# Fitting a nanobody to the delta subunit of ATP synthase

A helical protein surface with hydrophobic side chains set among charged ones poses a double problem. A binder has to cover the nonpolar parts while replacing the hydrogen bonds that polar neighbours would otherwise make with water. Here that surface belonged to ATP synthase subunit delta from Kocuria rhizophila, and the binder was a nanobody of 114 residues. All structures and outcomes were computed by prediction, and none was measured.

Target sequence: MAEASNEPYRPLTVDVDRWAAAATPEIAHQLFEIVDIVDANGALRRALTDPSRSGEDRARLVHTLLDGRANEVAVDIVAELASQRSATERQLGDGIERTAVLVAAAAAENRGGGHALEALVDDLIRFKSMLDRSADVQRAFSDSRASAEAKVTLARRLAHTESDEAALLIERAVSAPRGSLPGRLLEQFAQWVADRQQRWIARVETARPLGEEQLARLQDGLNRLYGRDLKLTTETNPSLVGGLRVQVGEEIIDGSLTHRLGQLQQRIGA

Starting nanobody: QVQLQESGGGLVQAGGSLRLSCAASGSISNIRFVGWYRQAPGKQREFVAISSSSIKIYAGSVKGRFTISRDNAKNTVYLQMNSLEPEDTAVYYCNVKRNGKQYWGQGTQVTVSA

The predicted pose of the binder on its target:
Amino acid sequence: MAEASNEPYRPLTVDVDRWAAAATPEIAHQLFEIVDIVDANGALRRALTDPSRSGEDRARLVHTLLDGRANEVAVDIVAELASQRSATERQLGDGIERTAVLVAAAAAENRGGGHALEALVDDLIRFKSMLDRSADVQRAFSDSRASAEAKVTLARRLAHTESDEAALLIERAVSAPRGSLPGRLLEQFAQWVADRQQRWIARVETARPLGEEQLARLQDGLNRLYGRDLKLTTETNPSLVGGLRVQVGEEIIDGSLTHRLGQLQQRIGA
Amino acid sequence: QVQLQESGGGLVQAGGSLRLSCAASGSISNIRFVGWYRQAPGKQREFVAISSSSIKIYAGSVKGRFTISRDNAKNTVYLQMNSLEPEDTAVYYCNVKRNGKQYWGQGTQVTVSA
């Protein structure tokens, strides 16, 4: 948790979609283990966040330490985060933590699409709600004398999750809150997963309703363009110039996508 | 509440090997993060090797020569040190982390002669 300060604080970020196809719960787990290593070793943390080194030198240090020792994807993520300028020594660990959550979300998505992401958020929120309603449970997870394993065991008894991703994130929040409270951390994890869900929605406006076959071709073209499966939501807008508008996150695509889809259709021989 | 006791240090000729042990006592079934550090005379303590459940990392000066391992049934952490060099001369410390607290052993002296 960032110290009390008037300056804005944000974790370091990377574009998780660069690695999303390879995401697994094990990669997320290794990212959390790397957070623990960085937190426990001040000299290492200072070397990886040293502003007097170039970002390239910090990334090279990550590879020197972790190549052959952790999953290649986890190493690449940590190296990219370390290459960025940190305002505080804590910021790297916070960035790795956030990225681990997003990798867990991508892993759930690989397993079960948007429904798996919704279930992940639901599991996190449900566990937080249970925690909020019980002072006894809050005290158990806040007890510094209890082992991390004891807290994980308790969380497994209390949580009713059906996914490895949900179990991983709940167990992490209760056993390694890193100066935060478990409930606050669960809410933060849920928010990061939910933010990713909105990037999966493609809002499609058309002048006239699309037929099933047209929608399938649009879906395929958009999936290829973004490199992932998108959930299309459609709206009809008779006043739309150009016939088609698509919004994915903050990006808006118009007429040029329709042209590209037409070109693809011609190449396939339709 | 974790007590750590290192052993296995001593005098060895360059090119030789030593195996350090760190025996932990008390309720340590929950130790998931262990490390070895060293401090040469007149220098700051530096990390040598760190192990979590699936990741092991090493200082560049010892990579390829040293291996950290653990035996959870015996609650013991090991550091196998091969191809020792005089620059490896230092007091070696075992370290574990539990619930945000760090625990250190008293250290064991390793001296590598030319």
């Amino acid at each position: 948790m960032a110290e009390a300060s008037n300056e804005p604080y944000r974790p370091l970020t990377v574009d998780v979609d660069r690695w999303a196809a390879a995401a697994t719960p094990e990669i997320a787990h290794q990212l959390f283990e790397i957070v623990d290593i960085v937190d426990a070793n001040g000299a290492l943390r200072r070397a990886l966040t040293d502003p007097s080194r170039s970002g390239e030198d910090r990334a090279r240090l990550v590879h020197t330490l972790l190549d052959g020792r952790a999953n290649e994807v986890a190493v690449d993520i940590v190296a990219e985060l370390a290459s960025q300028r940190s305002a505080t020594e804590r910021q790297l660990g916070d960035g790795i933590e956030r990225t681990a959550v997003l990798v867990a979300a991508a892993a759930a998505e690989n397993r079960g699409g948007g429904h798996a992401l919704e279930a992940l958020v639901d599991d996190l929120i449900r566990f937080k709600s249970m925690l909020d309603r019980s002072a006894d449970v809050q005290r158990a997870f806040s007890d510094s004398r209890a082992s991390a394993e004891a807290k994980v065991t308790l969380a497994r008894r209390l949580a009713h999750t059906e996914s490895d991703e949900a179990a991983l994130l709940i167990e992490r929040a209760v056993s390694a809150p890193r100066g935060s409270l478990p409930g606050r951390l669960l809410e933060q994890f849920a928010q990061w997963v939910a933010d990713r869900q909105q990037r999966w929605i493609a809002r499609v406006e058309t002048a006239r309703p699309l037929g099933e076959e047209q929608l399938a071709r649009l879906q395929d073209g958009l999936n290829r363009l973004y490199g992932r499966d998108l959930k299309l939501t459609t709206e009809t807008n008779p006043s739309l110039v150009g016939g088609l508008r698509v919004q994915v996150g903050e990006e808006i695509i118009d007429g040029s996508l329709t042209h590209r889809l037409g070109q693809l259709q011609q190449r396939i021989g339709a | 509440q974790v007590q750590l006791q290192e052993s296995g240090g001593g005098l060895v000729q360059a090119g030789g090997s030593l195996r350090l042990s760190c025996a932990a006592s008390g309720s340590i079934s929950n130790i998931r993060f262990v490390g070895w550090y060293r401090q040469a005379p007149g220098k700051q303590r530096e990390f040598v090797a760190i192990s979590s459940s699936s990741i092991k990392i090493y200082a560049g000066s010892v990579k390829g020569r040293f291996t950290i391992s653990r035996d959870n049934a015996k609650n013991t952490v090991y550091l196998q040190m091969n191809s020792l060099e005089p620059e490896d001369t230092a007091v070696y410390y075992c370290n574990v982390k539990r619930n945000g607290k760090q625990y250190w052993g008293q250290g064991t002296q390793v001296t590598v002669s030319a």

Numbering runs sequentially along each chain rather than following an antibody scheme. At the start, the nanobody's CDR2 loop lay against the target helix carrying Gln30, Glu33 and Ile37. CDR1 touched that helix and the target's Glu149, while CDR3 reached the target backbone at Ala40, Ala146 and Ala148. Every substitution below was in the nanobody.

## Ser54Thr and Lys56Arg

Predicted binding after Ser54Thr and Lys56Arg was better than that of the starting design. In CDR2, Ser54 had made side-chain and backbone hydrogen bonds with the target's Glu33. Threonine kept these, packed against Glu33 and added a hydrogen bond to the target's Gln30, although the nanobody's Ser53 lost one to Glu33. Residue 56 only grazed the target's Arg69 in either form. Threonine, which retains the hydroxyl and adds a methyl, seemed the likelier contributor, but was not tested alone. Both substitutions were carried forward.

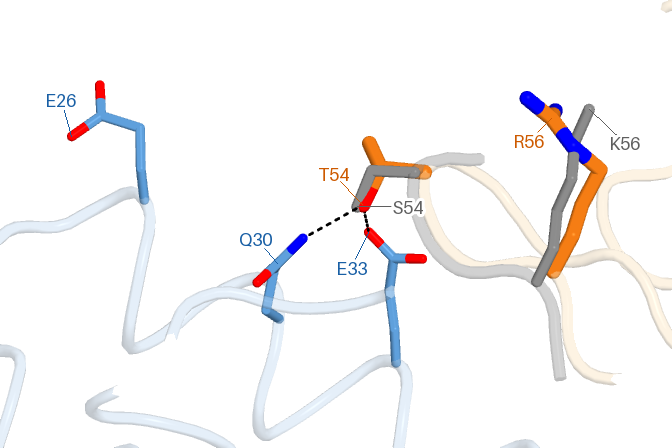
Ser54Thr and Lys56Arg near the target's Glu26, Gln30 and Glu33, with old side chains gray, new ones orange and target residues blue. Each close-up shows one of several predicted models, with close polar atoms joined by dashes; a bond that most other predictions lack is treated as absent in the text.

## Phe33Ser and Ser52Lys

Variant Phe33Ser with Ser52Lys showed a large loss in computed affinity. Phe33 in CDR1 had rested on the target's Ala40, while Ser52 in CDR2 had hydrogen-bonded to its Glu33 and touched its Ile37. The variant could not be placed reliably on the target. Losing hydrophobic cover or crowding CDR2 could each have been responsible, and neither change was kept.

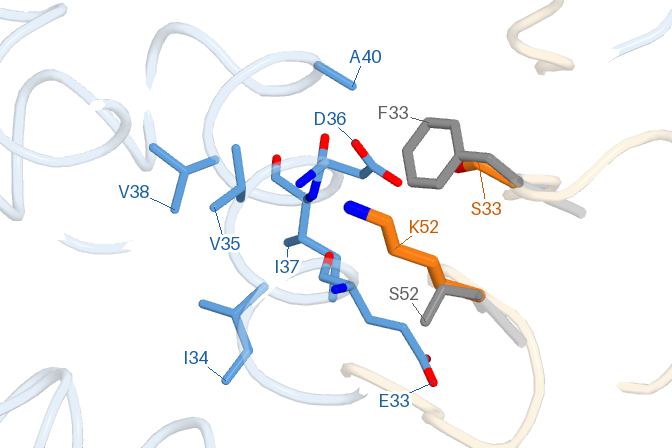
Phe33Ser and Ser52Lys laid onto the earlier pose, beside the target's Glu33, Ile37 and Ala40.

## Ile31Glu and Arg32Ala

After Ile31Glu and Arg32Ala, the nanobody was expected to have far lower affinity than the best design so far. In CDR1, Ile31 had brushed the target's Glu149 and Arg32 had packed against it. No dependable binding arrangement emerged. Adding a negative charge and removing a positive one beside a glutamate plausibly caused repulsion, and the pair was discarded.

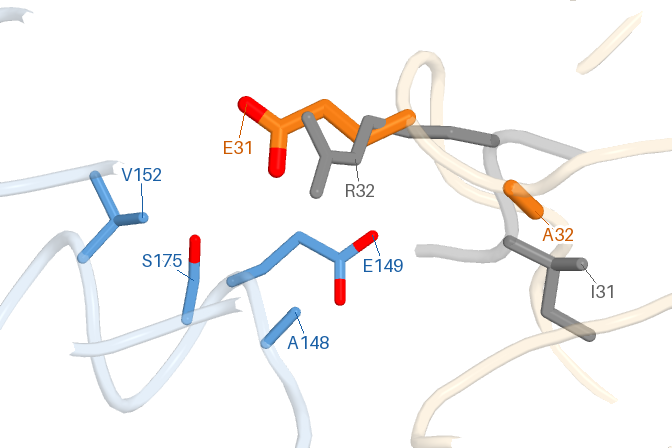
Ile31Glu and Arg32Ala near the target's Ala148, Glu149, Val152 and Ser175.

## Asn30Asp

The modelled consequence of Asn30Asp was strengthened binding. Asn30 in CDR1 had scarcely reached the target's Glu149, whereas aspartate packed against it. Elsewhere, the nanobody's Phe47 gained contact with the target's Leu65, and its Ile50 lost contact with the target's Asn41. Two neighbouring carboxylates would normally repel, so the contacts did not readily explain the gain. Asp30 was retained.

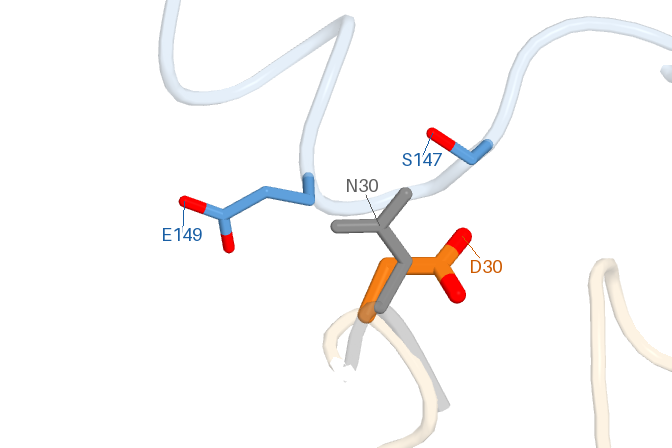
Asn30Asp beside the target's Ser147 and Glu149.

## Ser53Ala

The Ser53Ala variant was predicted to bind about as well as the best design so far. This CDR2 residue held the target's Glu33 through a backbone hydrogen bond, which alanine preserved, so the hydroxyl appeared dispensable. The nanobody's Phe47 and Ile50 both gained contact with the target's Asn41, without evident benefit. Serine stayed.

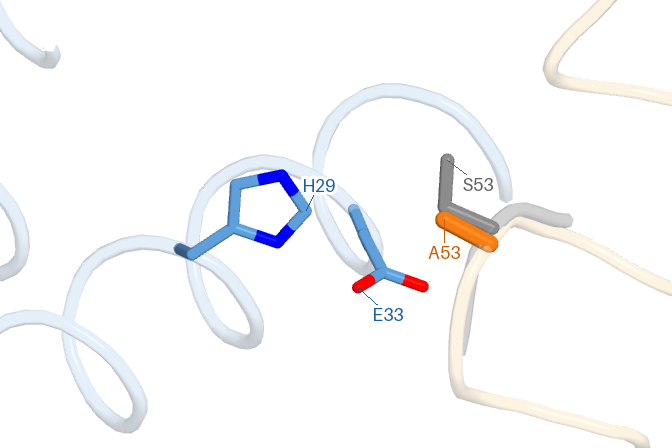
Ser53Ala near the target's His29 and Glu33.

## Phe33Lys and Thr54Gln

The variant combining Phe33Lys and Thr54Gln was dropped, its predicted binding being far worse. Phe33 had packed on the target's Ile37, and Thr54 had hydrogen-bonded to its Gln30 and Glu33. The variant's position on the target was uncertain. Lysine brought charge to a hydrophobic contact and glutamine lengthened a compact polar side chain, but their effects could not be separated.

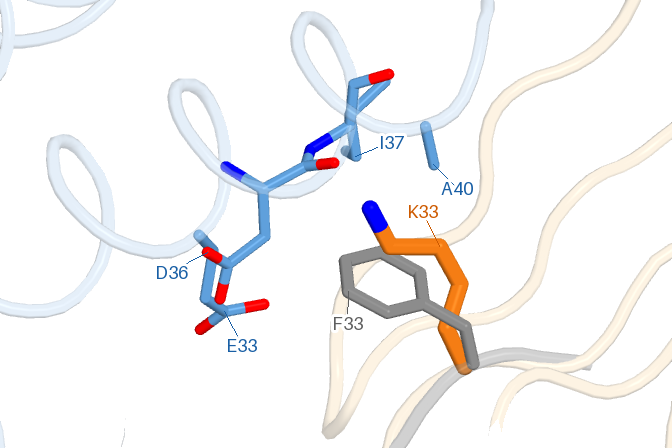
Phe33Lys laid onto the earlier pose, with the target's Glu33, Asp36, Ile37 and Ala40.

## Arg32Val and Ile57Gly

Computed binding after Arg32Val and Ile57Gly was much worse than that of the best design so far, and no reliable complex was obtained. Arg32 had by now formed a salt bridge with the target's Asp36, despite lying near the like-charged Arg172. Ile57 in CDR2 had lightly touched the target's Ile37, Leu65 and Leu66. Valine could not supply a salt bridge, and glycine may have loosened the loop. Both were set aside.

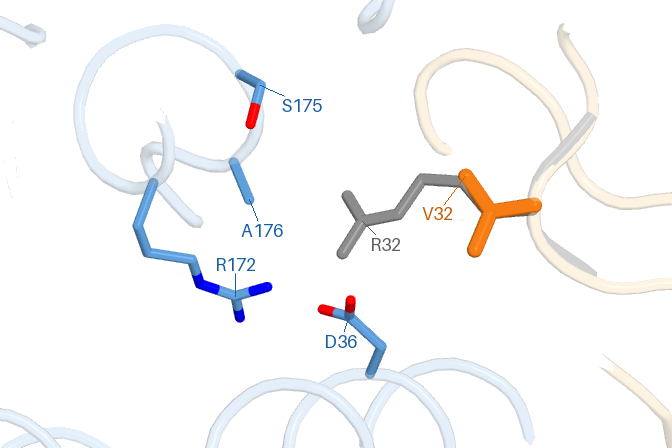
Arg32Val laid onto the earlier pose, among the target's Asp36, Arg172, Ser175 and Ala176.

## Arg56Lys and Lys97Leu

Variant Arg56Lys with Lys97Leu gave a gain in predicted affinity. Residue 56 returned to its original lysine and still only grazed the target's Arg69. In CDR3, Lys97 had skimmed the target's Ala40, while leucine made no consistent target contact. The contacts therefore left the improvement unexplained. Both substitutions were carried forward.

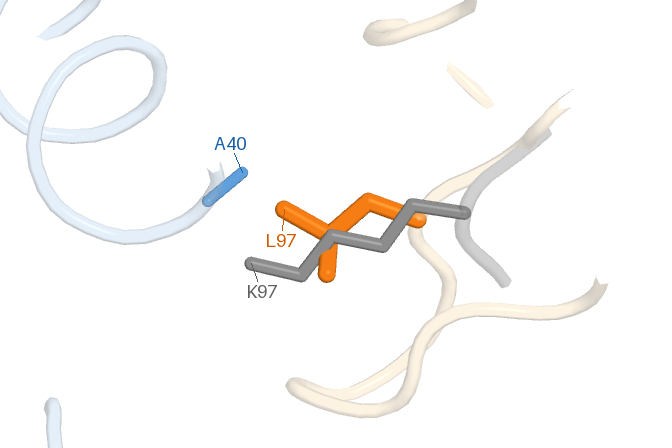
Lys97Leu near the target's Ala40.

## Thr54Tyr

After Thr54Tyr, the nanobody was expected to lose much of its affinity relative to the best design so far. Threonine had fitted against the target's Glu33, hydrogen-bonding to it and to Gln30, while the tyrosine variant had no convincing placement. Tyrosine also has a hydroxyl, but at the far end of a bulky ring, suggesting that size and reach mattered here. Thr54 remained.

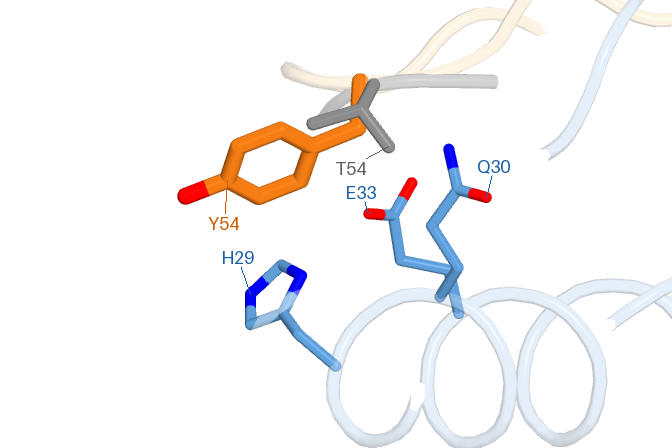
Thr54Tyr laid onto the earlier pose, beside the target's His29, Gln30 and Glu33.

## Asp30Pro and Ile50Leu

The modelled consequence of Asp30Pro with Ile50Leu was greatly weakened binding. Asp30 had hydrogen-bonded to the target's Ser147 and packed on its Glu149, and Ile50 in CDR2 had covered the target's Ile37 and Asn41. The variant's contacts could not be determined. Proline removes a polar side chain and constrains the backbone, while leucine shifts a branch point, so either might have spoiled the fit. Neither was kept.

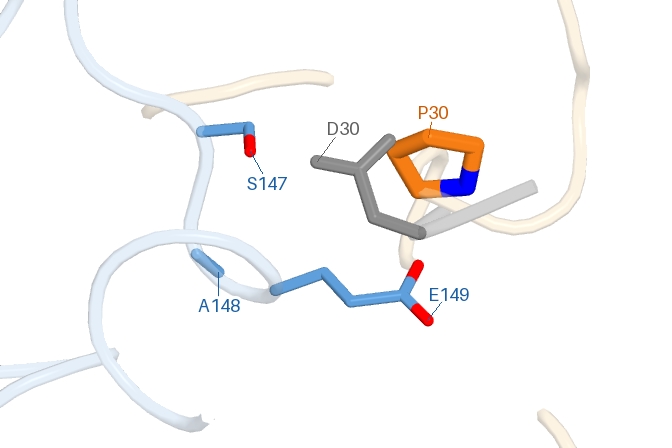
Asp30Pro near the target's Ser147, Ala148 and Glu149.

## Ser52Lys

The Ser52Lys variant was predicted to bind far worse and was discarded. Serine had both hydrogen-bonded to and packed against the target's Glu33, and with lysine no trustworthy arrangement was found. Opposite charges might seem a good match, but the long side chain probably lacked room against the helix. This substitution alone could thus have accounted for the earlier loss alongside Phe33Ser.

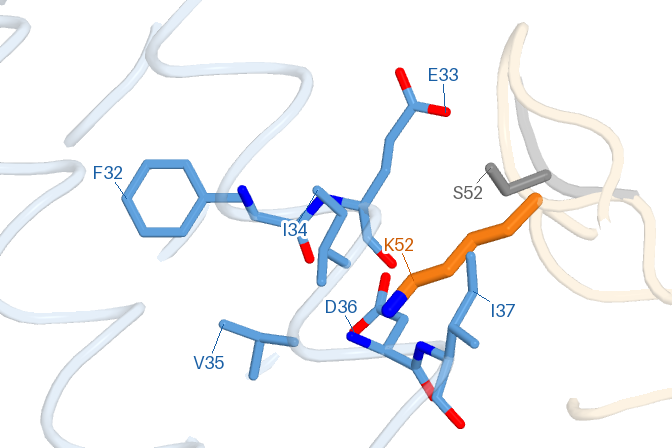
Ser52Lys laid onto the earlier pose, against the target helix from Phe32 to Ile37.

## Asn99Lys

The Asn99Lys variant was rejected, with much poorer computed binding. Asn99 in CDR3 had hydrogen-bonded to the target backbone at Ser144, Ala146 and Ala148. The lysine variant could not be positioned with confidence. A short amide can both donate and accept hydrogen bonds close to a loop, which a long, positively charged side chain presumably could not reproduce.

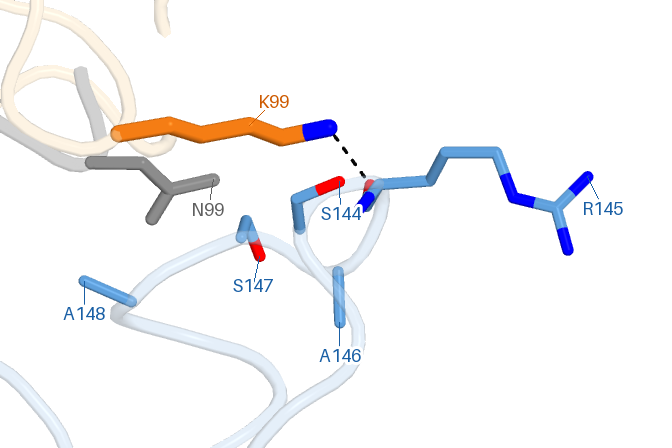
Asn99Lys beside the target's residues Ser144 to Ala148.

## Phe33Leu

Predicted binding after Phe33Leu was far better than that of the best design so far. Phenylalanine had packed on the target's Asp36, Ile37 and Ala40, and leucine kept only Asp36 and Ile37. Its CDR1 neighbours gained, however: Ser29 hydrogen-bonded to the target's Glu149, Asp30 packed on Ala148, and Arg32 regained its salt bridge with Asp36. Meanwhile, Ile50 lost contact with the target's Ile37, and Asn99 lost its bond to Ala148. The smaller hydrophobic side chain may have let CDR1 settle more closely. Leu33 was retained.

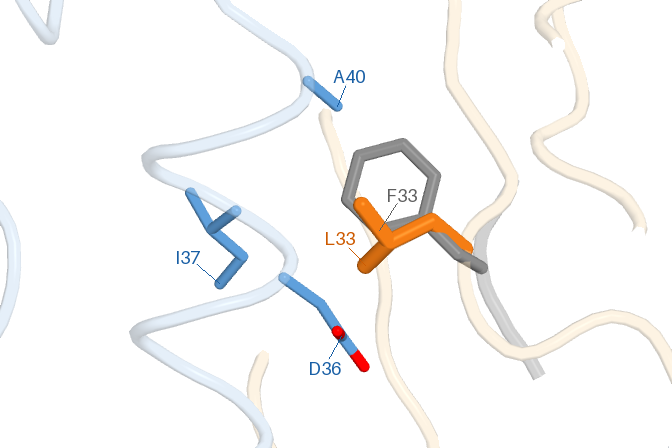
Phe33Leu against the target's Asp36, Ile37 and Ala40.

## Ser29Asn and Leu33Tyr

Variant Ser29Asn with Leu33Tyr showed a large loss in modelled affinity. Asn29 merely brushed the target's Glu149, where serine had made a hydrogen bond. Tyr33 added the target's Ala40 to leucine's contacts, and Ile50 again reached Ile37. However, Arg32 lost a hydrogen bond to the target's Ser175 backbone, and Ser53 lost one to Glu33. Restoring a ring may have undone the closer fit, though Asn29 could also have contributed. Neither was kept.

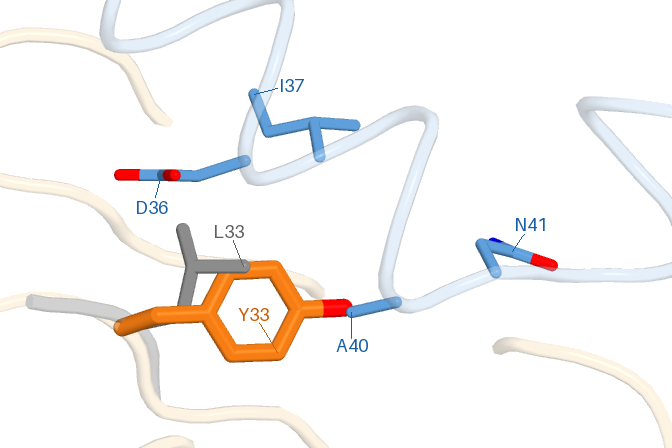
Leu33Tyr beside the target's Asp36, Ile37, Ala40 and Asn41.

## Ser53Ala and Asn99Asp

After Ser53Ala and Asn99Asp, expected affinity was on par with the best design so far. Ala53 gave up serine's side-chain hydrogen bond to the target's Glu33 but kept the backbone one. Asp99 exchanged bonds to the target backbone at Ser144 and Ala146 for one at Ala148, and packed on Ser147. Ser29 and Asp30 lost their hydrogen bonds to the target's Glu149 and Ala148, respectively, and Asp30 no longer packed on Ala148. Aspartate, similar in size to asparagine, seemed tolerated, but the pair was not adopted.

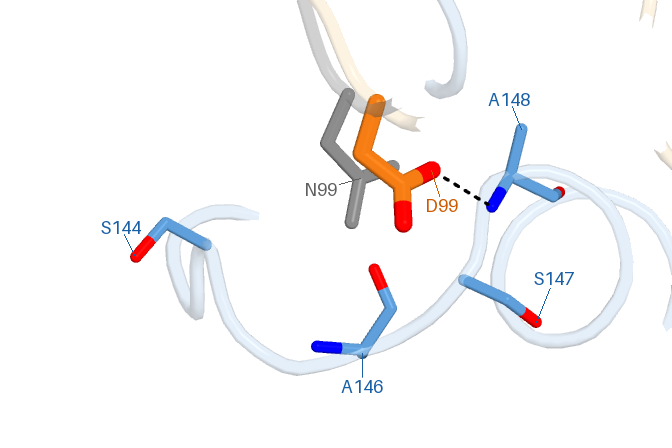
Asn99Asp near the target's Ser144, Ala146, Ser147 and Ala148.

## What this target wanted from a binder

The best design overall was the Phe33Leu variant, which also carried Asn30Asp, Ser54Thr and Lys97Leu. It was predicted to bind far better than the starting nanobody, with a confidently modelled interface.

Final nanobody: QVQLQESGGGLVQAGGSLRLSCAASGSISDIRLVGWYRQAPGKQREFVAISSSTIKIYAGSVKGRFTISRDNAKNTVYLQMNSLEPEDTAVYYCNVLRNGKQYWGQGTQVTVSA

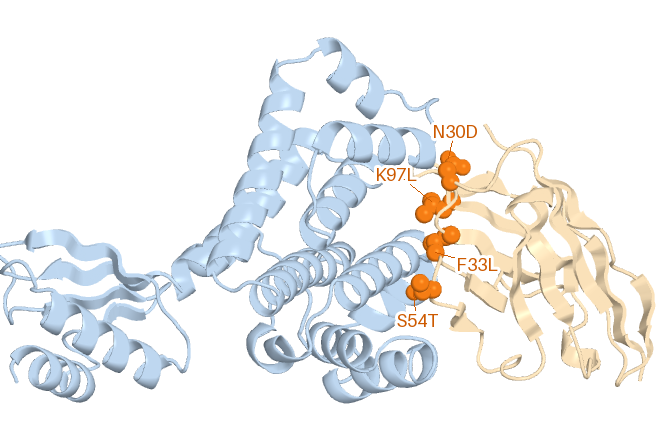
The final complex, with the target pale blue, the nanobody pale orange and side chains that differ from the start as orange spheres.

The predictions favored small hydroxyl side chains at nanobody positions 52 and 54, holding the target's Glu33, while position 53 also accepted alanine. Ile55, never varied, covered the target's Ile34, Ile37 and Ala70. In CDR1, they favored leucine over phenylalanine at 33, against the target's Ile37, and aspartate over asparagine at 30. Ser29 and Arg32 supplied partners for the target's Glu149 and Asp36, although both were replaced only in paired substitutions. In CDR3, a short polar residue at 99 suited the target backbone from Ser144 to Ala148.

The clearest things to avoid, according to the predictions, were lysine at 52 or 99 and tyrosine at 54. Paired substitutions also cast doubt on serine, lysine or tyrosine at 33, proline at 30, and removing Arg32. Across these positions, a compact fit appeared to matter more than extra bulk or charge.